A binder to this site on the peptidyl-prolyl cis-trans isomerase of Candidatus Planktophila dulcis had to reconcile different kinds of surface. The strands presented aromatic and aliphatic side chains beside a charged glutamate, while a nearby loop, rich in glycine and alanine, offered little but backbone. The problem was to cover the nonpolar patches without leaving buried polar groups unpaired.

Target sequence: MKMSGTSATVLPVVSAVAGQAPTISKPEGTPPAELSFTDVIVGTGAEVLPSSTLTVHYTLMAWSTGKIIESSWSGQPATFPLAQVVEGWQKGLPGAKEGGRRLLILPPSMGYGSAGAGPIGPDETLIFAVDIIGVA

Starting nanobody (VHH) sequence: EVQLVESGGGLVQAGGSLRLFCAASGFTVSYYDMAWLRQAPGKRREWVALIFLAGGTYYADSVKDRFTISRDNAKNTVSLQMNSLKPEDTAIYFCARLEPDSEWLWGQGTQVTVSS

Predicted starting complex, target first:
């Protein structure tokens, strides 16, 4: 019986120019099994809390294709109570600060799961670059 | 308490137009990804249109350039403008609030029948 090797994971690289829509490089290999998050730009303003209402810009890329699925940068920022959006944002955004940009990599269980959603297929890993514009 | 109610369905001749409405209560539509799906007789439920939280839209190829999803945050509604209707658009149309891991909130559906 032949055992397949695993591909090395190459995480996306996100541009760090504040005020401009990010570029996100296509990842390679097996996505992280658990939520991961990293500040691409460290913000200096108010800290995101689980109870916060946020105003953000974001870019969404599907891991499997490297295609941009959705971006708020073509319009106005999105405003929402953090407690009412997908789990990966609820767990991945606290601790970010206003003015920052956070890369989130969400396993399917913290995104749209086995059902998917429109252009997002089943069991898709989601890559978000999230700019924190306001924290209330 | 939390619910979606579709309206605007009916019988229309091919080439005609209809506008469907989805009224949400108990939650704010702009905080969620929202969708329209449809189920034709003998077929599986299929995607029609999606509006993402930030307002971006996606359409199934079969309806692209004919259907427009939109949202009215002041009225807490999502709508589907359907133009250039074809008999193959005949289906029950459902509004949905998208949820991780498959417990989507659904409306009751509204019948659209396109006669040739």
């Amino acid at each position: 019986m032949k055992m397949s090797g695993t591909s090395a994971t190459v995480l996306p690289v996100v541009s760090a120019v504040a005020g401009q829509a990010p570029t996100i490089s296509k990842p390679e290999g097996t996505p992280p099994a658990e939520l991961s998050f990293t500040d691409v730009i460290v913000g200096t303003g108010a800290e995101v809390l689980p109870s916060s209402t946020l105003t953000v810009h974001y870019t969404l890329m599907a891991w499997s294709t490297g295609k941009i699925i959705e971006s708020s940068w073509s319009g106005q920022p999105a405003t929402f109570p953090l407690a009412q959006v997908v789990e990966g944002w609820q767990k991945g955004l606290p601790g970010a600060k206003e003015g920052g940009r956070r890369l989130l990599i969400l396993p399917p269980s913290m995104g749209y799961g086995s059902a998917g959603a429109g252009p997002i297929g089943p069991d898709e890993t989601l890559i978000f670059a999230v700019d924190i514009i306001g924290v209330a | 308490e939390v619910q979606l109610v579709e309206s605007g369905g009916g019988l229309v001749q091919a080439g005609g137009s209809l506008r469907l409405f989805c009224a949400a209560s108990g939650f704010t539509v702009s905080y969620y990804d929202m969708a329209w799906l449809r189920q034709a007789p003998g077929k599986r439920r299929e995607w029609v249109a999606l509006i993402f939280l930030a307002g971006g839209t996606y359409y199934a190829d079969s309806v692209k350039d004919r259907f427009t999803i939109s949202r009215d945050n002041a009225k807490n509604t999502v709508s589907l403008q359907m133009n250039s209707l074809k008999p193959e658009d005949t289906a029950i149309y459902f509004c949905a609030r998208l949820e991780p891991d498959s417990e989507w909130l659904w409306g009751q559906g509204t019948q659209v029948t396109v006669s040739s």

Structures and effects on binding alike were judged by computational prediction, not measured. Numbering runs sequentially along each chain and follows no antibody scheme. Target residues are identified as such, and all others belong to the binder.

Of the starting nanobody's binding loops, CDR1 lay against target F80, P81 and Q84, CDR2 reached across target Y58, E70 and P119, and CDR3 touched target V86. This design was the first running best, and each candidate was made from, and compared with, the running best of its time.

## Candidate 1: L53R and G56Y

In CDR2, L53 rested against target F80, and the backbone of G56 formed a hydrogen bond to target E70. With arginine and tyrosine in their places, predicted binding was about the same, and the starting design was kept.

R53 only grazed the target, whereas Y56 lay against target I69, E70 and S71. The A54 backbone gained a hydrogen bond to target E70, but D33 came near that same acidic residue. Gains and losses may have cancelled.

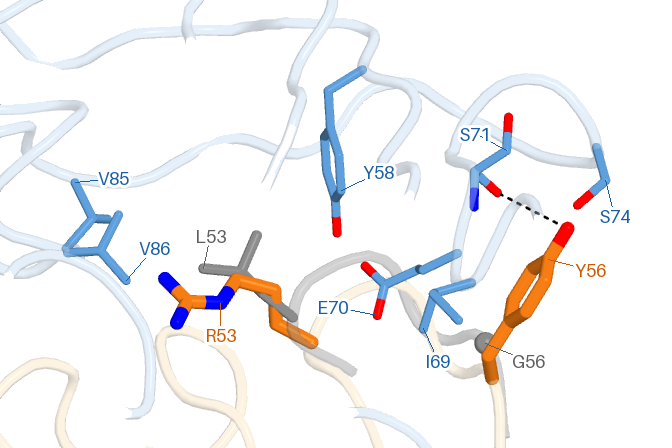
L53R and G56Y, with old side chains in gray, new ones in orange and target residues, including Y58, I69, E70 and S71, in blue. Dashes in these pictures mark polar contacts in a single prediction; the text counts only contacts that most of the models share.

## Candidate 2: Y31F

The CDR1 residue Y31 covered target F80, P81 and Q84. Removing its hydroxyl made no appreciable difference to predicted binding, and the change was not adopted.

F31 kept the same partners, although P100 lost contact with target V86. The ring, more than the hydroxyl, seemed to be the useful part of this tyrosine.

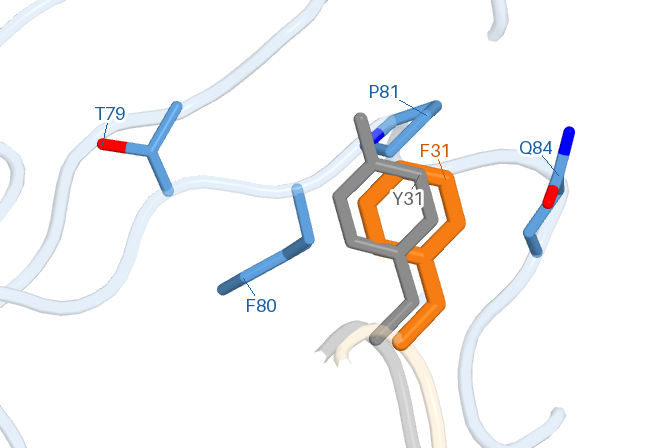
Y31F beside target T79, F80, P81 and Q84.

## Candidate 3: Y31P and Y58W

Proline replaced the Y31 ring that met target F80, P81 and Q84, and tryptophan replaced the binder's Y58, which lay in CDR2 against target G118 and P119. The pair was predicted to impair binding and was dropped.

The complex could not be modelled reliably, leaving the new contacts unknown. Proline removed an aromatic surface and constrained the backbone, a plausible cost, but this candidate could not separate the two changes.

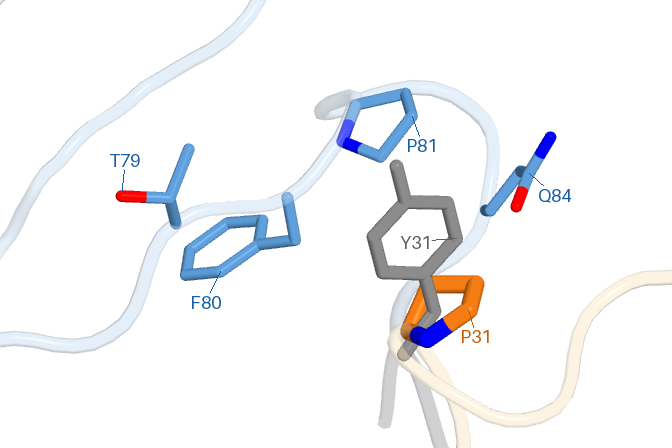
Y31P with target T79, F80, P81 and Q84.

## Candidate 4: F52H and G55P

Both changes fell in CDR2, where F52 nestled against target I69, E70, P119 and I120, and G55 brushed target E70. Predicted binding was far weaker, so the starting design remained the running best.

No dependable binding arrangement emerged. A more polar ring at position 52, a stiffened turn at position 55, or both could have been responsible.

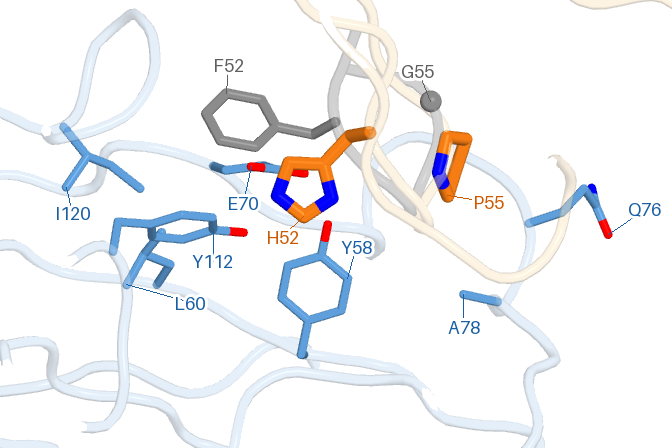
F52H and G55P among target residues including Y58, E70, Y112 and I120.

## Candidate 5: F52H

Histidine was next placed at position 52 alone, replacing the phenyl ring that contacted target I69, E70, P119 and I120. This too was expected to hurt binding severely, and it was discarded.

The binder's placement was again uncertain, but F52H was evidently enough for a large loss without G55P. Histidine, smaller and more polar than phenylalanine, probably made a poor partner for the target's isoleucine and proline side chains.

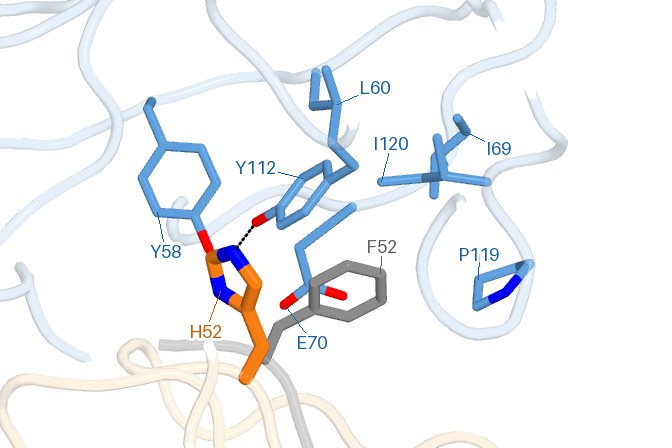
F52H near target I69, E70, P119 and I120.

## Candidate 6: G56P

G56, whose backbone was hydrogen-bonded to target E70, became proline. The change was predicted to impair binding greatly and was not kept.

There was no trustworthy structure to inspect. Proline, however, has no backbone NH to offer a carboxylate and permits few backbone angles. Either limitation could explain why it fared so differently from tyrosine, which had been tolerated here alongside L53R.

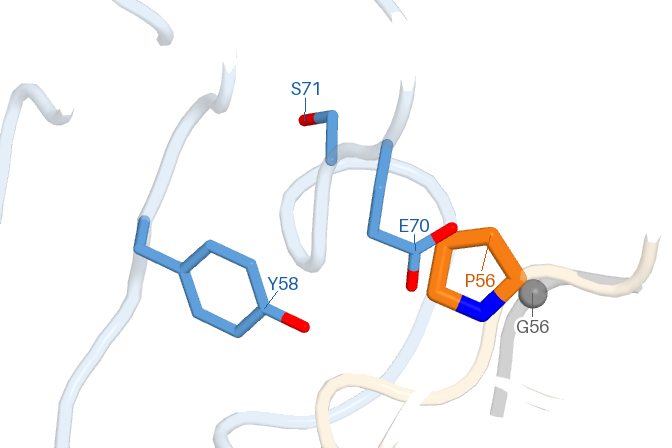
G56P, laid onto the earlier design's pose, with target Y58, E70 and S71.

## Candidate 7: Y32H and Y58W

Y32 in CDR1 made only glancing contact with target Q84, while the binder's Y58 lay on target G118 and P119. With histidine at 32 and tryptophan at 58, predicted binding was far stronger. This candidate became the running best, carrying both changes forward.

H32 still only skimmed target Q84, W58 kept the tyrosine's partners, and L50 lost contact with target A117, so the contacts did not explain the gain. The broader indole may have covered the target's glycine and proline more fully, but neither change was tested alone. The result did make Y31P the likelier source of the loss in candidate 3.

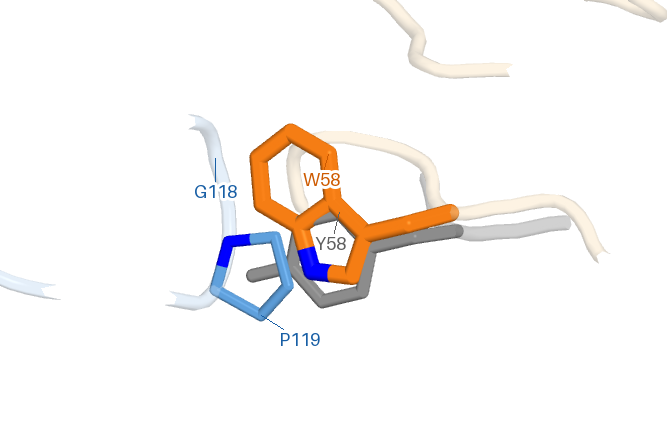
The binder's Y58W change against target G118 and P119.

## Candidate 8: L53T

Threonine replaced the CDR2 leucine that leaned on target F80. Predicted binding became much weaker, and leucine was retained.

The binder could not be positioned with confidence. Threonine is short and branches next to the backbone, so it may have lacked the reach or shape needed here. Arginine, tolerated alongside G56Y, shares neither feature.

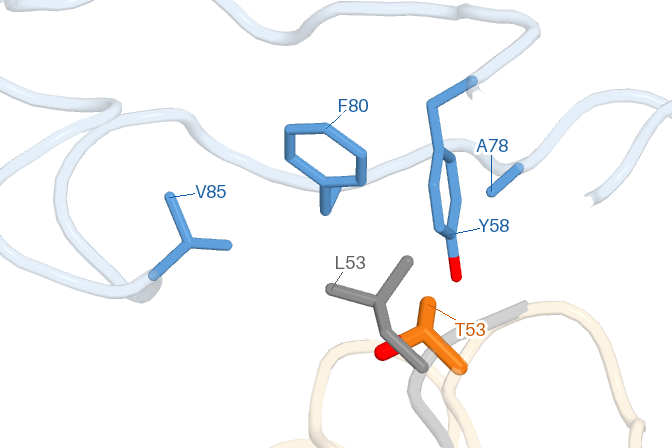
L53T with target Y58, A78, F80 and V85.

## Candidate 9: A54L

A54 in CDR2 fitted against target Y58 and S72, with its backbone hydrogen-bonded to that tyrosine. Enlarging it to leucine was expected to hurt binding badly, and the running best stood.

L54 touched target Y58 and A78, but the hydrogen bond and the contact with target S72 were gone. The extra bulk probably pushed the backbone away from its partner.

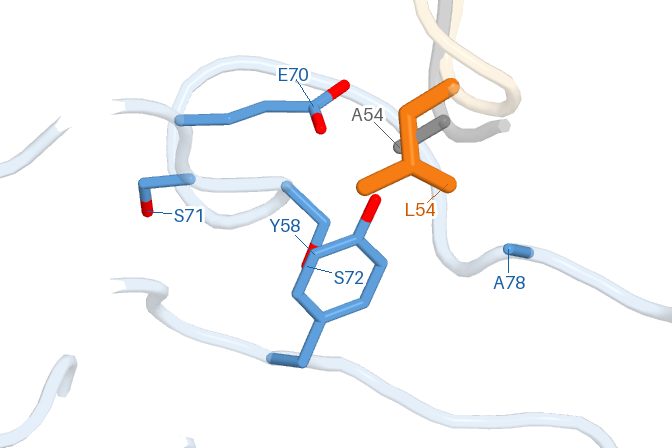
A54L among target Y58, E70, S71, S72 and A78.

## Candidate 10: F52R

In the running best, F52 lay against target I69 and E70. Arginine in its place was predicted to impair binding sharply and was rejected.

Although a salt bridge to target E70 might have seemed possible, no reliable complex supported one. Taken with F52H, the result suggested that this position needed a nonpolar ring.

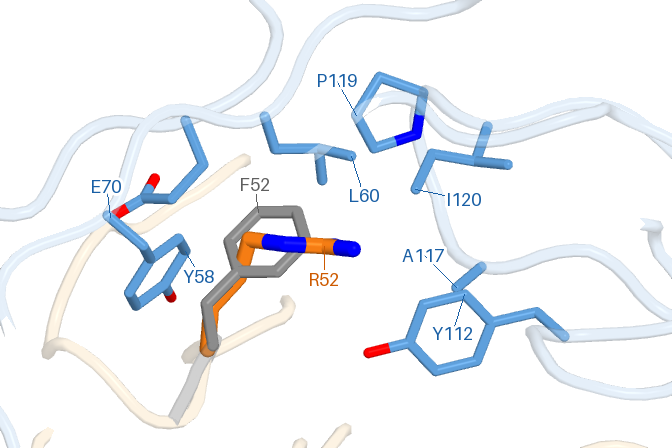
F52R with target residues including Y58, L60, E70 and I120.

## Candidate 11: P100D

P100 in CDR3, by then in contact with target V86, M110 and G111, became aspartate. Predicted binding was stronger, and P100D joined Y32H and Y58W in a new running best.

D100 itself only brushed target V85, E87 and Q90. Elsewhere, H32 gained a hydrogen bond to the backbone of target Q84, D33 settled against target Y112, and the framework residue W47 reached target G116. The benefit was probably indirect, with removal of the rigid proline letting other residues seat more closely.

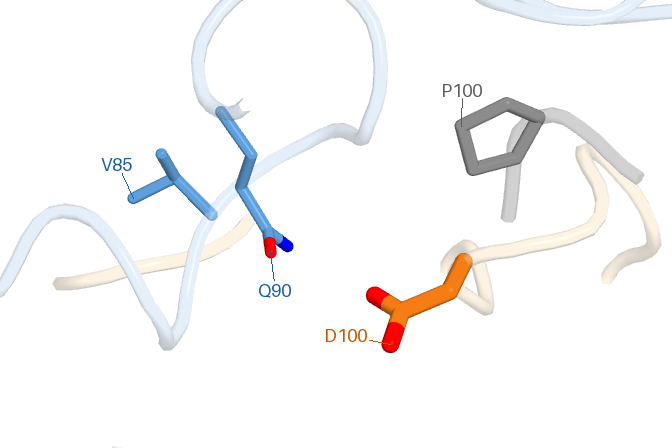
P100D, with the old binder laid onto the new pose, near target V85 and Q90.

## Candidate 12: D101N and S102G

Further along CDR3, D101 lightly touched target S109, and S102 formed hydrogen bonds to the backbone of target P108, S109 and G111. Changing them to asparagine and glycine left predicted binding essentially level, and neither change was carried forward.

N101 remained peripheral, while G102 made only faint contact with target S109 and the stretch from target G111 to S114. The serine's hydrogen bonds apparently brought little net benefit, perhaps because water could serve the same groups.

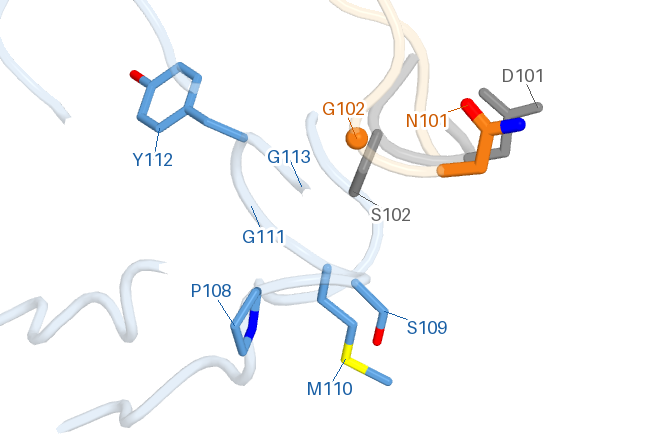
D101N and S102G beside target P108 through G113.

## Candidate 13: S102G

On its own, S102G removed the serine that bonded to the backbone of target P108, S109 and G111. It was expected neither to help nor to hurt, and the running best was unchanged.

This time G102 formed a backbone-to-backbone hydrogen bond with target S109, which may have compensated in part. Both glycine candidates suggested that the serine side chain was dispensable.

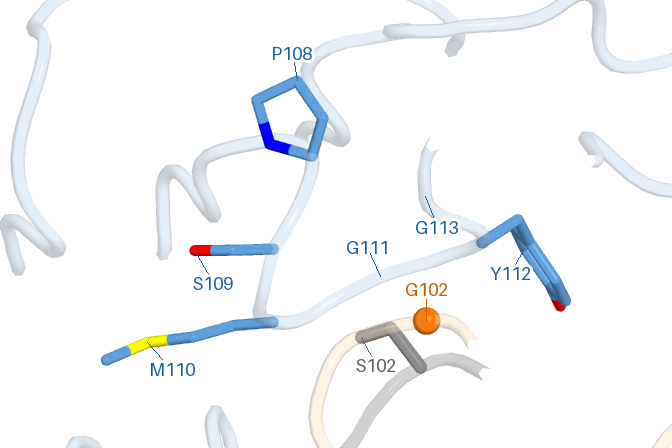
S102G with target residues including P108, S109 and G111.

## Candidate 14: Y31L

Leucine took the place of the tyrosine spanning target F80, P81 and Q84. Predicted binding was far weaker, so Y31 stayed.

The modelled placement was too uncertain to give contacts. Since phenylalanine had been tolerated, hydrophobicity alone seemed insufficient, and a flat aromatic face probably matched this patch better than a branched chain.

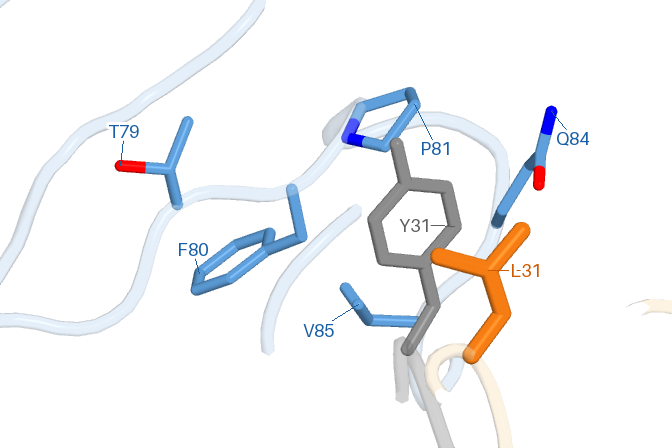
Y31L near target F80, P81, Q84 and V85.

## Candidate 15: D100P and D101N

D100 lay at the fringe of target V85, E87 and Q90, and D101 at the fringe of target S109. Restoring proline at 100 while placing asparagine at 101 was predicted to impair binding, and both aspartates were kept.

P100 contacted target M110 and G111, and W104 gained target A115. However, H32 lost its hydrogen bond to target Q84, W47 left target G116, and L50 left target A117. This partial reversal of candidate 11 pointed to the proline, although a contribution from D101N could not be excluded.

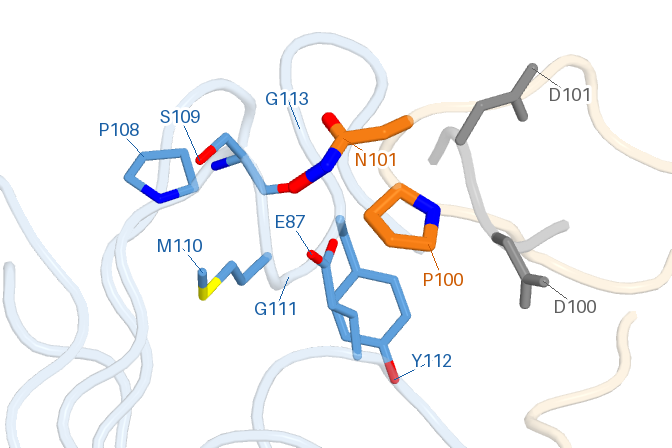
D100P and D101N, with the old binder laid onto the new pose, near target E87, S109, M110 and G111.

## Candidate 16: A54V

Valine replaced A54, which sat against target Y58 and S72 and bonded through its backbone to the former. Much weaker binding was predicted, and alanine remained.

V54 touched target Y58, E70, S72 and A78 but, like leucine, lost the backbone hydrogen bond. The bonds from H32 to target Q84 and from S102 to target P108 also disappeared, and D100 approached the like charge of target E87. Even modest added bulk appeared to shift the wider interface.

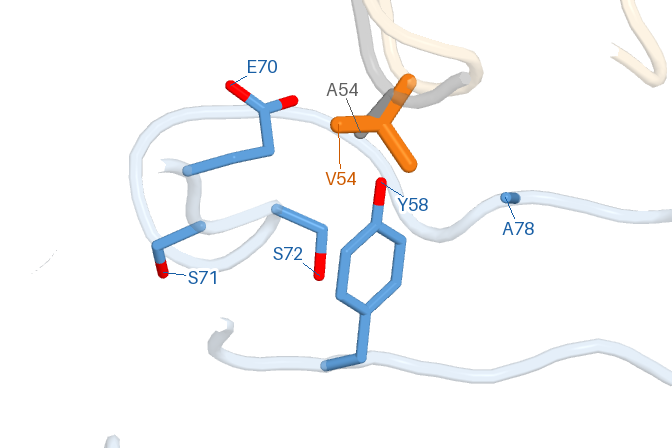
A54V among target Y58, E70, S71, S72 and A78.

## Candidate 17: Y31N and L53V

Y31 and L53 both contacted target F80, with Y31 extending over target P81 and Q84. Substituting asparagine and valine was expected to hurt binding greatly, and the pair was set aside.

No credible pose was obtained, and the loss could not be assigned to either change. Asparagine lacked the ring, and valine resembled threonine in shape, so each echoed an earlier unfavorable substitution.

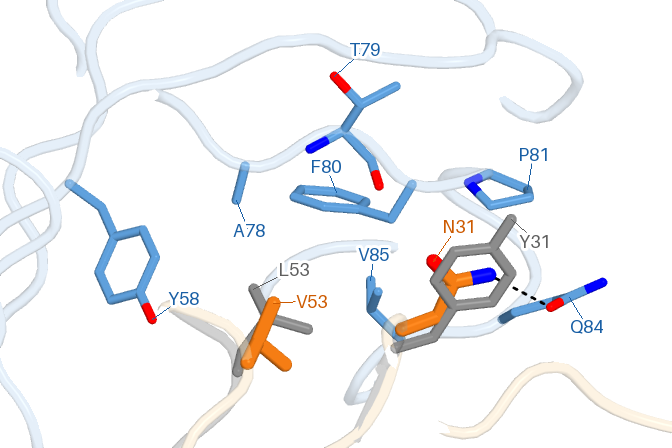
Y31N and L53V around target F80, P81, Q84 and V85.

## Candidate 18: L53Y and G55N

Tyrosine replaced L53 beside target F80, and asparagine replaced G55 at the edge of target E70. Together they were predicted to impair binding severely, and the running best was retained.

Y53 lay against target V85 instead of F80, while N55 still scarcely met target E70. S102 lost its hydrogen bonds to the target backbone, and D100 drew near the acidic target E87. A bulky ring at 53 or the loss of glycine's flexibility at 55 may have displaced the binder.

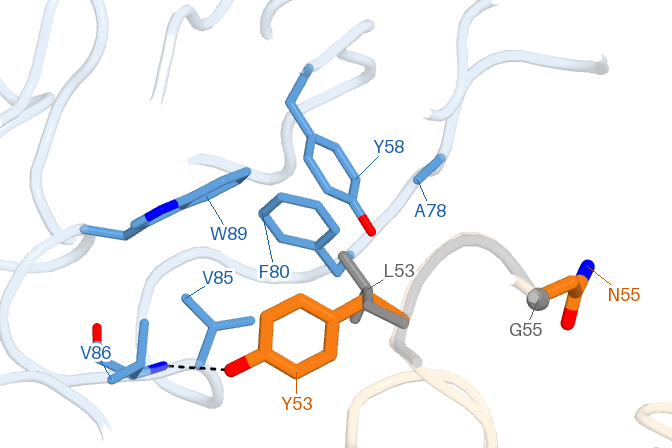
L53Y and G55N with target residues including Y58, F80, V85 and W89.

## The resulting design

The best design overall was candidate 11, carrying Y32H, Y58W and P100D. Its predicted binding was far stronger than that of the starting nanobody, although its interface was modelled with only moderate confidence.

Final sequence: EVQLVESGGGLVQAGGSLRLFCAASGFTVSYHDMAWLRQAPGKRREWVALIFLAGGTWYADSVKDRFTISRDNAKNTVSLQMNSLKPEDTAIYFCARLEDDSEWLWGQGTQVTVSS

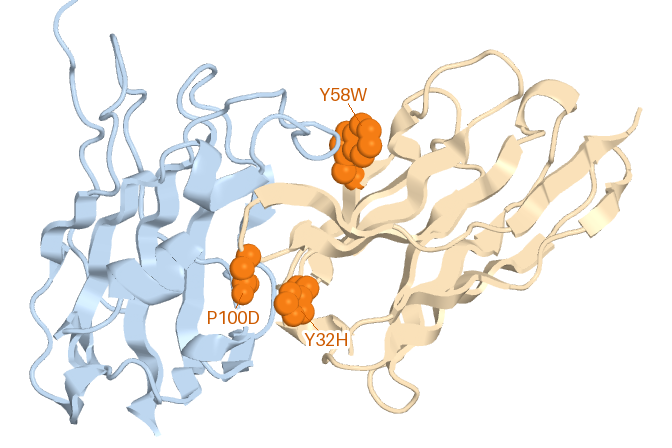
The whole final complex, with the target in pale blue, the binder in pale orange and the side chains that differ from the start as orange spheres.

## What the target asked of a binder

The predictions favored an aromatic ring at binder position 31, over target F80 and P81, and a closely fitted CDR2. That meant phenylalanine at 52 against target I69 and E70, leucine at 53 against target F80, a small alanine at 54 whose backbone could reach target Y58, and a residue at 56 able to offer a backbone NH near target E70.

Around this core, they favored histidine at 32 together with tryptophan at 58, and aspartate over proline at 100. In the final model, W47, L50, W58 and W104 covered the target loop from G116 to P119, while D33, L98 and W104 met target Y112, though of these only position 58 was varied. Positions 101 and 102 appeared more forgiving.

The changes to avoid, according to the predictions, were loss of the ring at 31, polar or charged residues at 52, short beta-branched residues at 53, added bulk at 54 and proline at 56. Replacing G55 and placing tyrosine at 53 were also suspect, but were tested only in paired changes.